# A nanobody against a Spirosoma receiver domain

A phenylalanine on a helix marked this site, with acidic residues about a turn away and a β-strand edge nearby. The target was a response regulator receiver domain-containing protein from Spirosoma. All structures and binding outcomes here were computed, and none was measured experimentally.

Target sequence: MEDFTTPTVWLVDDDEDDQQFICSAFLNGDPSIHIRTLDDGEELLPALANCEQLPRLILLDINMPRQNGFETLEALRNSPAFAHLPVIMLTTSSADEDRQRSLRLGANQFMTKPLSYEQLRQMAHALSEQWALI

Starting nanobody: EVQLVESGGGLVQPGGSLRLSCAASGFTFSYSLMYWVRQAPGKGLEWVSEINGDGSLKKYPDSVKGRFTISRDNAKNTLYLQMNSLRPEDTAVYYCAKIVYDEDKYAKLYRGQGTLVTVSS

Numbering is sequential along each chain and follows no antibody scheme.

In the starting model, the binder's CDR3 paired with the strand through backbone hydrogen bonds to target I35 and T37. Binder L33, Y35 and I99 covered the helix around target Q20, C23 and S24, while framework W47 reached target N28, Y117 and R121. Each step mutated the reference, meaning the best design so far, and was compared with it.

## CDR2 and the helical face

In step 1, G53->K was predicted to boost binding and became the reference. The glycine had made no steady contact, whereas the lysine formed a salt bridge with target D17. A long, positive side chain probably suited this acidic end of the helix.

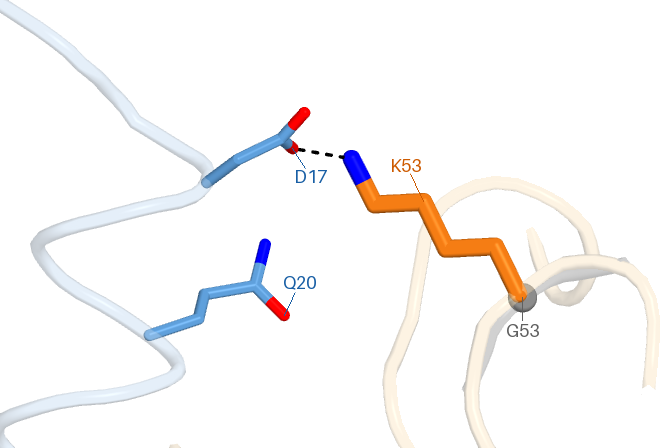
G53->K near target D17 and Q20, with the old binder laid onto the new pose, the old residue gray, the new orange and the target's blue. In every panel, a dashed line is a polar contact in that particular model; the text counts only contacts that most of the models share.

Step 2, E50->S, was predicted to be neutral and was not kept. The glutamate had touched and hydrogen-bonded to target Y117, while serine only grazed target F21. That hydrogen bond was apparently worth little.

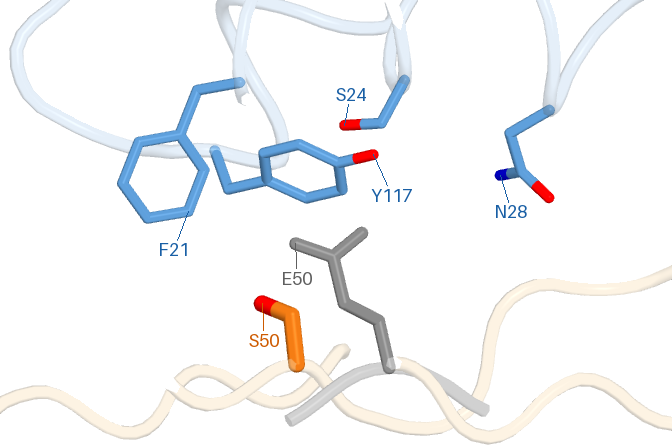
E50->S with target F21, S24, N28 and Y117.

## CDR3 and the strand edge

With L57->I/K105->N/Y106->W in step 3, predicted binding was about the same, and the reference stood. Neither residue at binder position 57 made steady contact. Asparagine gave up the lysine's salt bridges to target D39 and E43 but retained the backbone bond to T37. Tryptophan covered target T8, H34 and R36, as tyrosine had, and added I35.

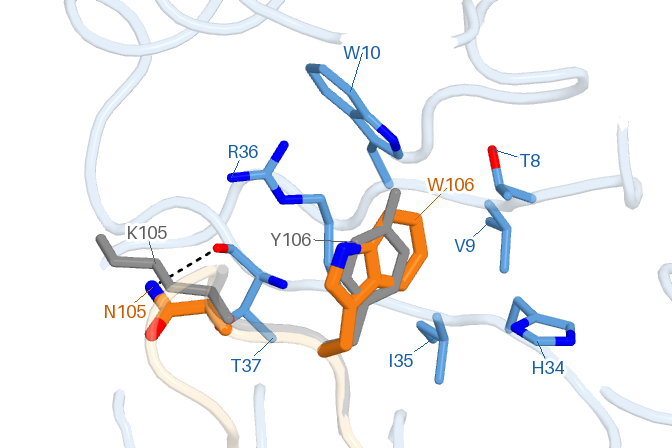
K105->N/Y106->W beside target T8, W10 and H34 through T37.

Step 4, K105->G/Y106->F/A107->G, was predicted to be strongly deleterious and was discarded. These residues had held the target strand, but the variant could not be placed with confidence. Two glycines may have made the loop too flexible to pair, although no single mutation could be blamed.

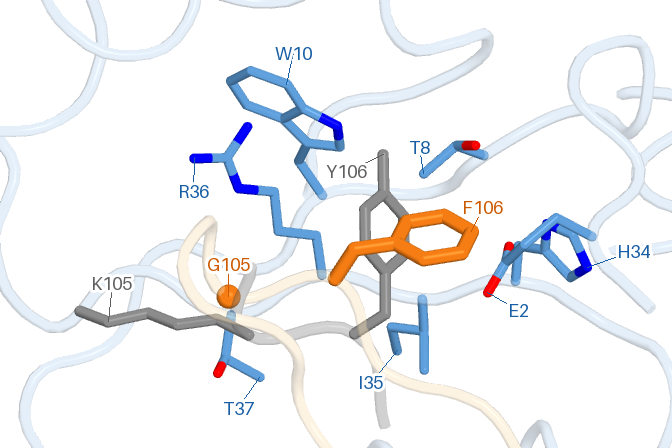
K105->G/Y106->F with target T8, W10 and H34 through T37.

## CDR1 and CDR3 across helix and strand

In step 5, L33->Y/D104->E/K108->V greatly improved the modelled interface, and all three were carried forward. Leucine had rested against target Q20 and F21; tyrosine lay along E16, D17 and Q20 and hydrogen-bonded to D17. Binder Y35 also gained hydrogen bonds to target Q20. Position 104 kept its backbone bond to target R36, and position 108 still only brushed target L27. The contacts thus pointed to the tyrosine, a ring with a polar tip on a polar surface, though its effect was not isolated.

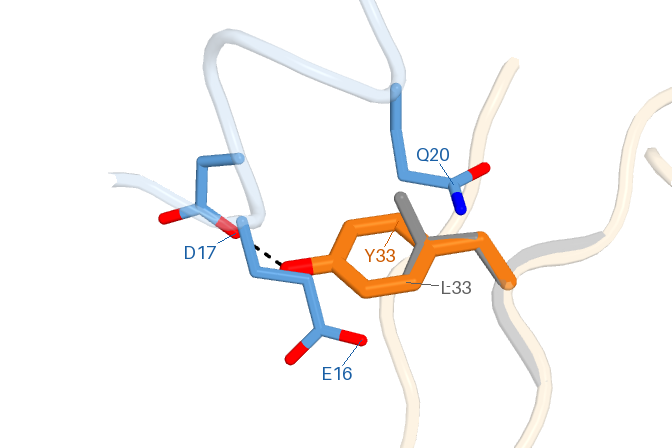
L33->Y against target E16, D17 and Q20, with the old binder laid onto the new pose.

Step 6, K105->N/Y106->W/A107->G, was predicted to diminish binding sharply and was dropped. The backbone pairing survived, but the lysine's salt bridge to target D39 and the tyrosine's hydrogen bond to target W10 disappeared. Because the first two mutations had been tolerated in step 3, suspicion fell on the flexible glycine.

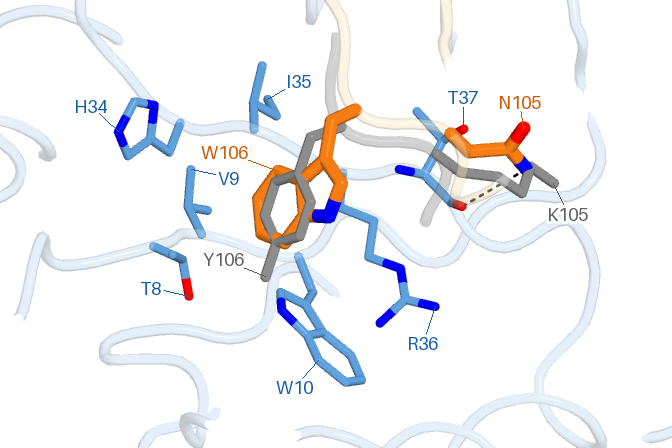
K105->N/Y106->W along target T8 through W10 and H34 through T37.

K105->N alone, in step 7, was predicted to be neutral, so lysine stayed. Asparagine lost the salt bridge to target D39 and preserved the backbone bond to T37, suggesting that the main chain mattered more here than the charge.

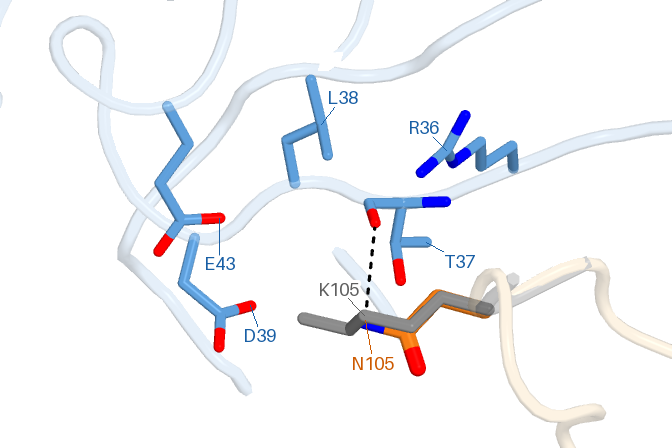
K105->N near target T37, D39 and E43.

Step 8, V108->K, was predicted to be beneficial, and the restored lysine entered the reference. Both side chains scarcely reached target L27, so the contacts did not explain the gain.

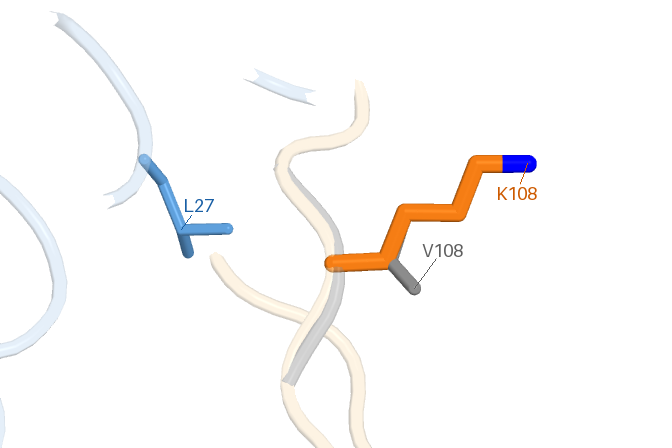
V108->K beside target L27.

## The three loops across the site

Under K53->N/K59->V/A107->N in step 9, the modelled interface deteriorated severely, and the reference was retained. Binder K53 had by now been pairing with target E16, binder K59 had leaned on target F21, and binder A107 had bonded to the backbone of target I35. The variant had no reliable pose, leaving the cause unresolved.

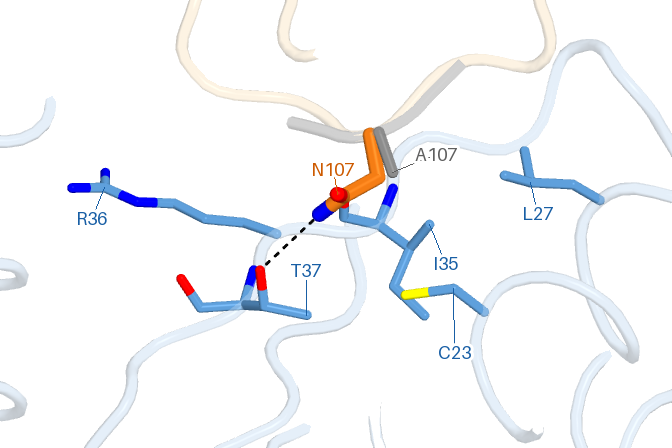
A107->N with target C23, L27 and I35 through T37.

Step 10, Y33->W/Y35->A/K105->Q, was predicted to be highly deleterious and was set aside. Tryptophan kept a hydrogen bond to target D17 but lost E16 and the bond to the D17 backbone. Alanine surrendered the tyrosine's contacts with target Q20 and S24, while glutamine traded the salt bridge to target D39 for more bonds to T37. The losses along the helix seemed the likelier cause.

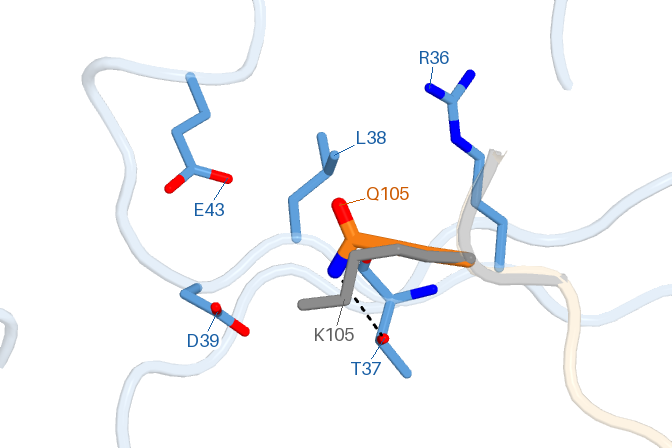
K105->Q near target T37, D39 and E43.

In step 11, I99->V/Y106->R/L109->I was predicted to diminish binding greatly and went no further. The shorter valine lost the isoleucine's packing against target C23, S24 and L27. Arginine merely skimmed target H34 and I35, where tyrosine had made broad contact, and position 109 still met target L27. Thinner packing on both helix and strand probably contributed.

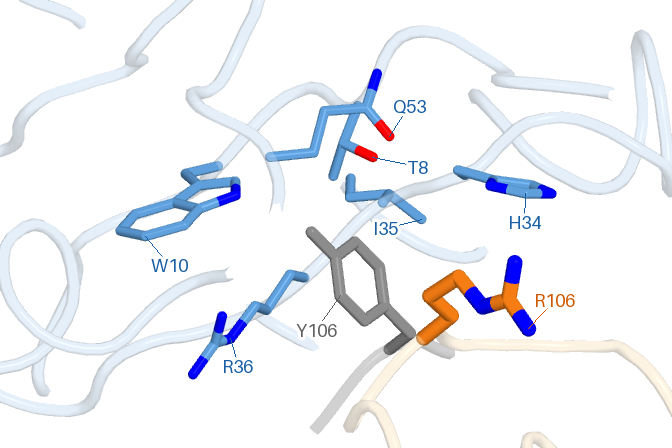
Y106->R with target T8, W10 and H34 through R36.

## CDR3 between helix and strand

Step 12, A107->W, made the modelled interface deteriorate drastically and was rejected. Alanine had paired with the backbone of target I35, whereas the tryptophan variant found no dependable placement. There was probably no room for an indole so close to the target.

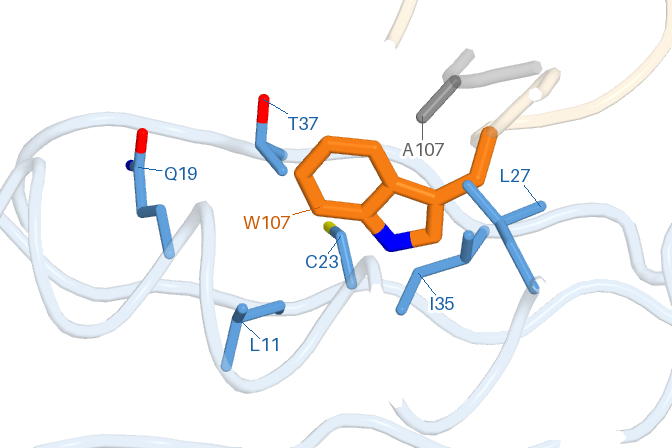
A107->W among target C23, L27, I35 and T37, with the variant laid onto the earlier design's pose.

A107->V, in step 13, was predicted to be deleterious, so alanine remained. Valine kept the backbone bond and even added packing against target L27 and I35. Those extra contacts may have reflected crowding, consistent with the larger penalty for tryptophan.

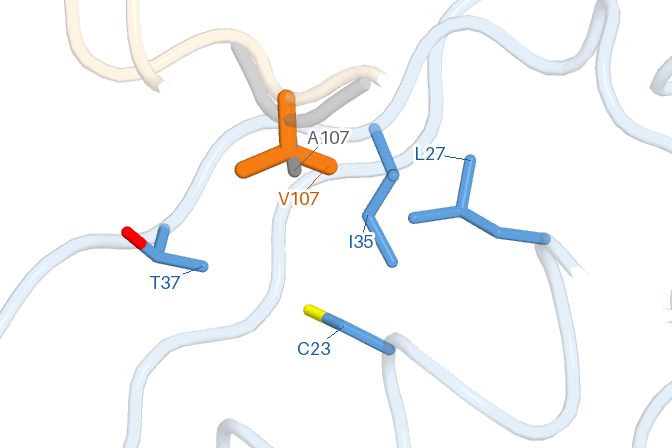
A107->V among target C23, L27, I35 and T37.

## CDR1 and CDR2 along the helix

Step 14, Y35->S, was predicted to diminish binding and was not adopted. Tyrosine had hydrogen-bonded to both the side chain and backbone of target Q20 and rested on S24. Serine made no steady contact, presumably because its hydroxyl could not reach as far.

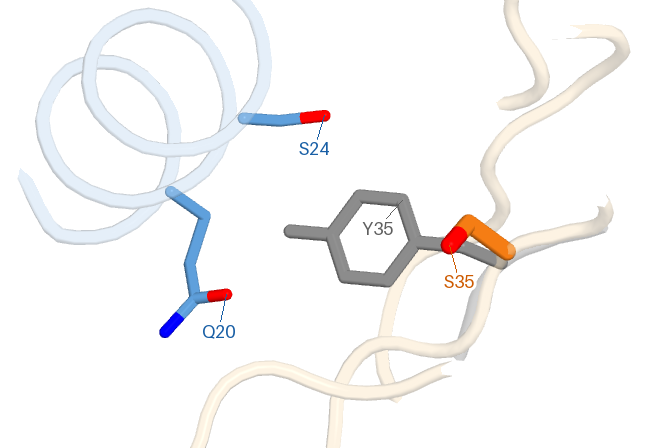
Y35->S opposite target Q20 and S24.

For K53->Q in step 15, the prediction was strongly deleterious, and lysine was kept. The salt bridge to target E16 became a hydrogen bond, and binder Y33 and Y35 lost their bonds to the helix backbone. Since glutamine offered polarity and reasonable length, the missing charge was the likely explanation.

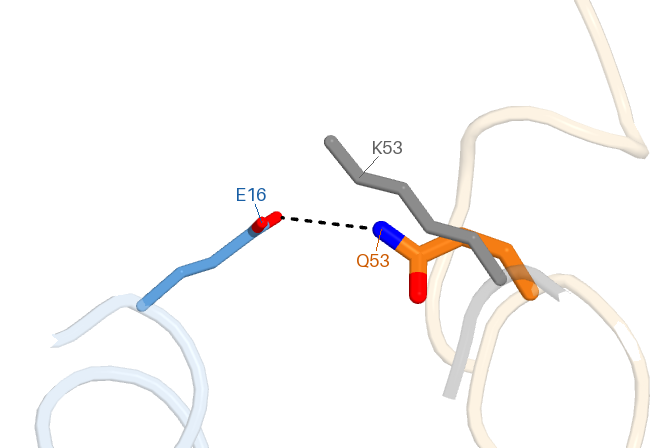
K53->Q beside target E16.

## CDR3 over the sheet

Step 16, Y106->W, was predicted to be neutral and left the reference unchanged. Tryptophan lost the hydrogen bond to target W10 but still covered T8, H34, I35 and R36. Aromatic packing appeared to count for more than the hydroxyl.

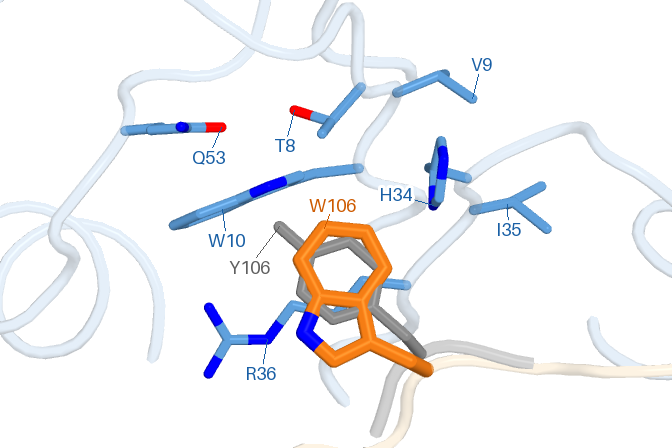
Y106->W over target T8, W10 and H34 through R36.

With Y106->R in step 17, the modelled interface deteriorated, and tyrosine stayed. Arginine engaged only target H34, through packing and a hydrogen bond, while binder K105 lost its links to target T37 and D39. A ring here may have helped seat the neighbouring backbone on the strand.

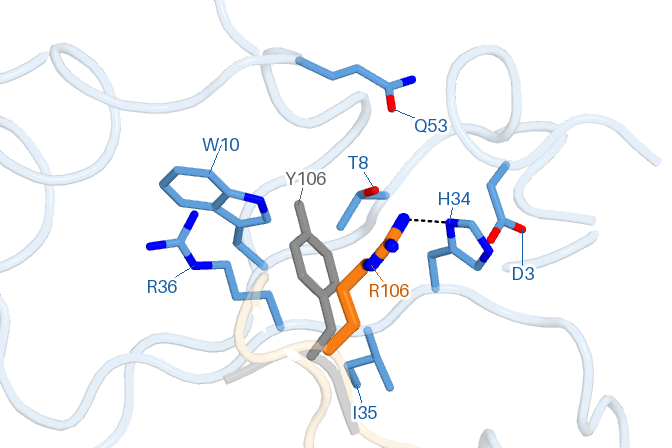
Y106->R near target T8, W10 and H34 through R36.

## The base of CDR2

Step 18, E50->Y, was predicted to diminish binding substantially and was not retained. Glutamate had only lightly touched the target helix. Tyrosine hydrogen-bonded to target D17, but binder Y33 lost its bond to that residue's backbone. As serine had been tolerated earlier, the added bulk may have disturbed the neighbouring fit.

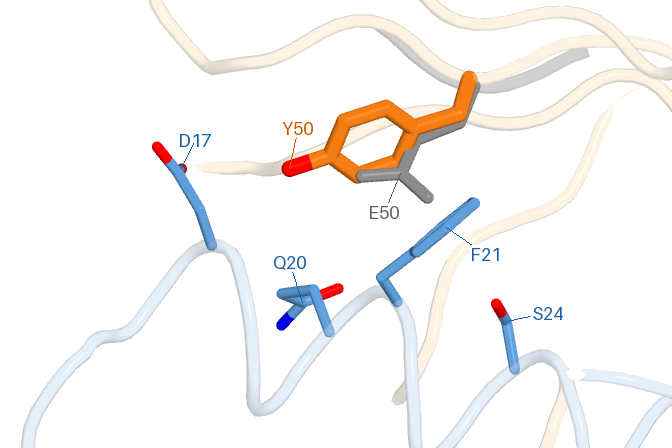
E50->Y facing target D17, Q20, F21 and S24.

## The whole interface

The best design was the reference from step 8, carrying L33->Y/G53->K/D104->E. Its interface was modelled with confidence, and it was predicted to bind far better than the start.

Final nanobody: EVQLVESGGGLVQPGGSLRLSCAASGFTFSYSYMYWVRQAPGKGLEWVSEINKDGSLKKYPDSVKGRFTISRDNAKNTLYLQMNSLRPEDTAVYYCAKIVYDEEKYAKLYRGQGTLVTVSS

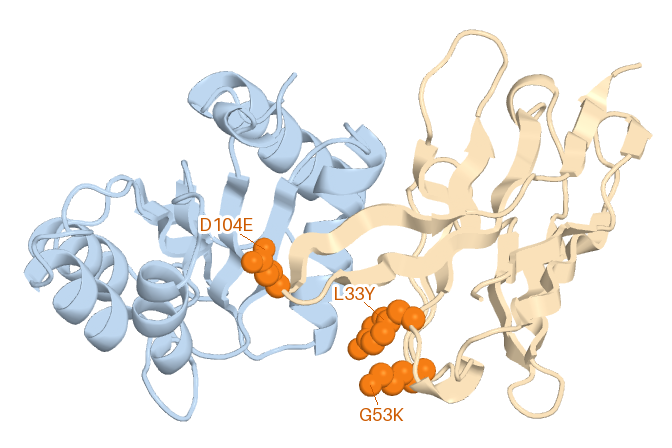
The final complex, with the target pale blue, the binder pale orange and side chains that differ from the start as orange spheres.

Along the helix, the predictions favored a positive charge at binder position 53, facing target E16 and D17, and a tyrosine at binder position 35 to reach target Q20. Binder Y33 and I99 also appeared useful, though they were changed only alongside other residues. Along the strand, the predictions favored backbone pairing through binder positions 105 and 107, with tyrosine or tryptophan at 106 and alanine at 107; the charge at 105 was dispensable. Lysine was preferred to valine at binder position 108, for no evident structural reason.

The binder choices to avoid, by these predictions, were a bulky ring at 50, a short side chain at 35, loss of the charge at 53, arginine at 106, and side chains larger than alanine at 107, where glycine was also suspect.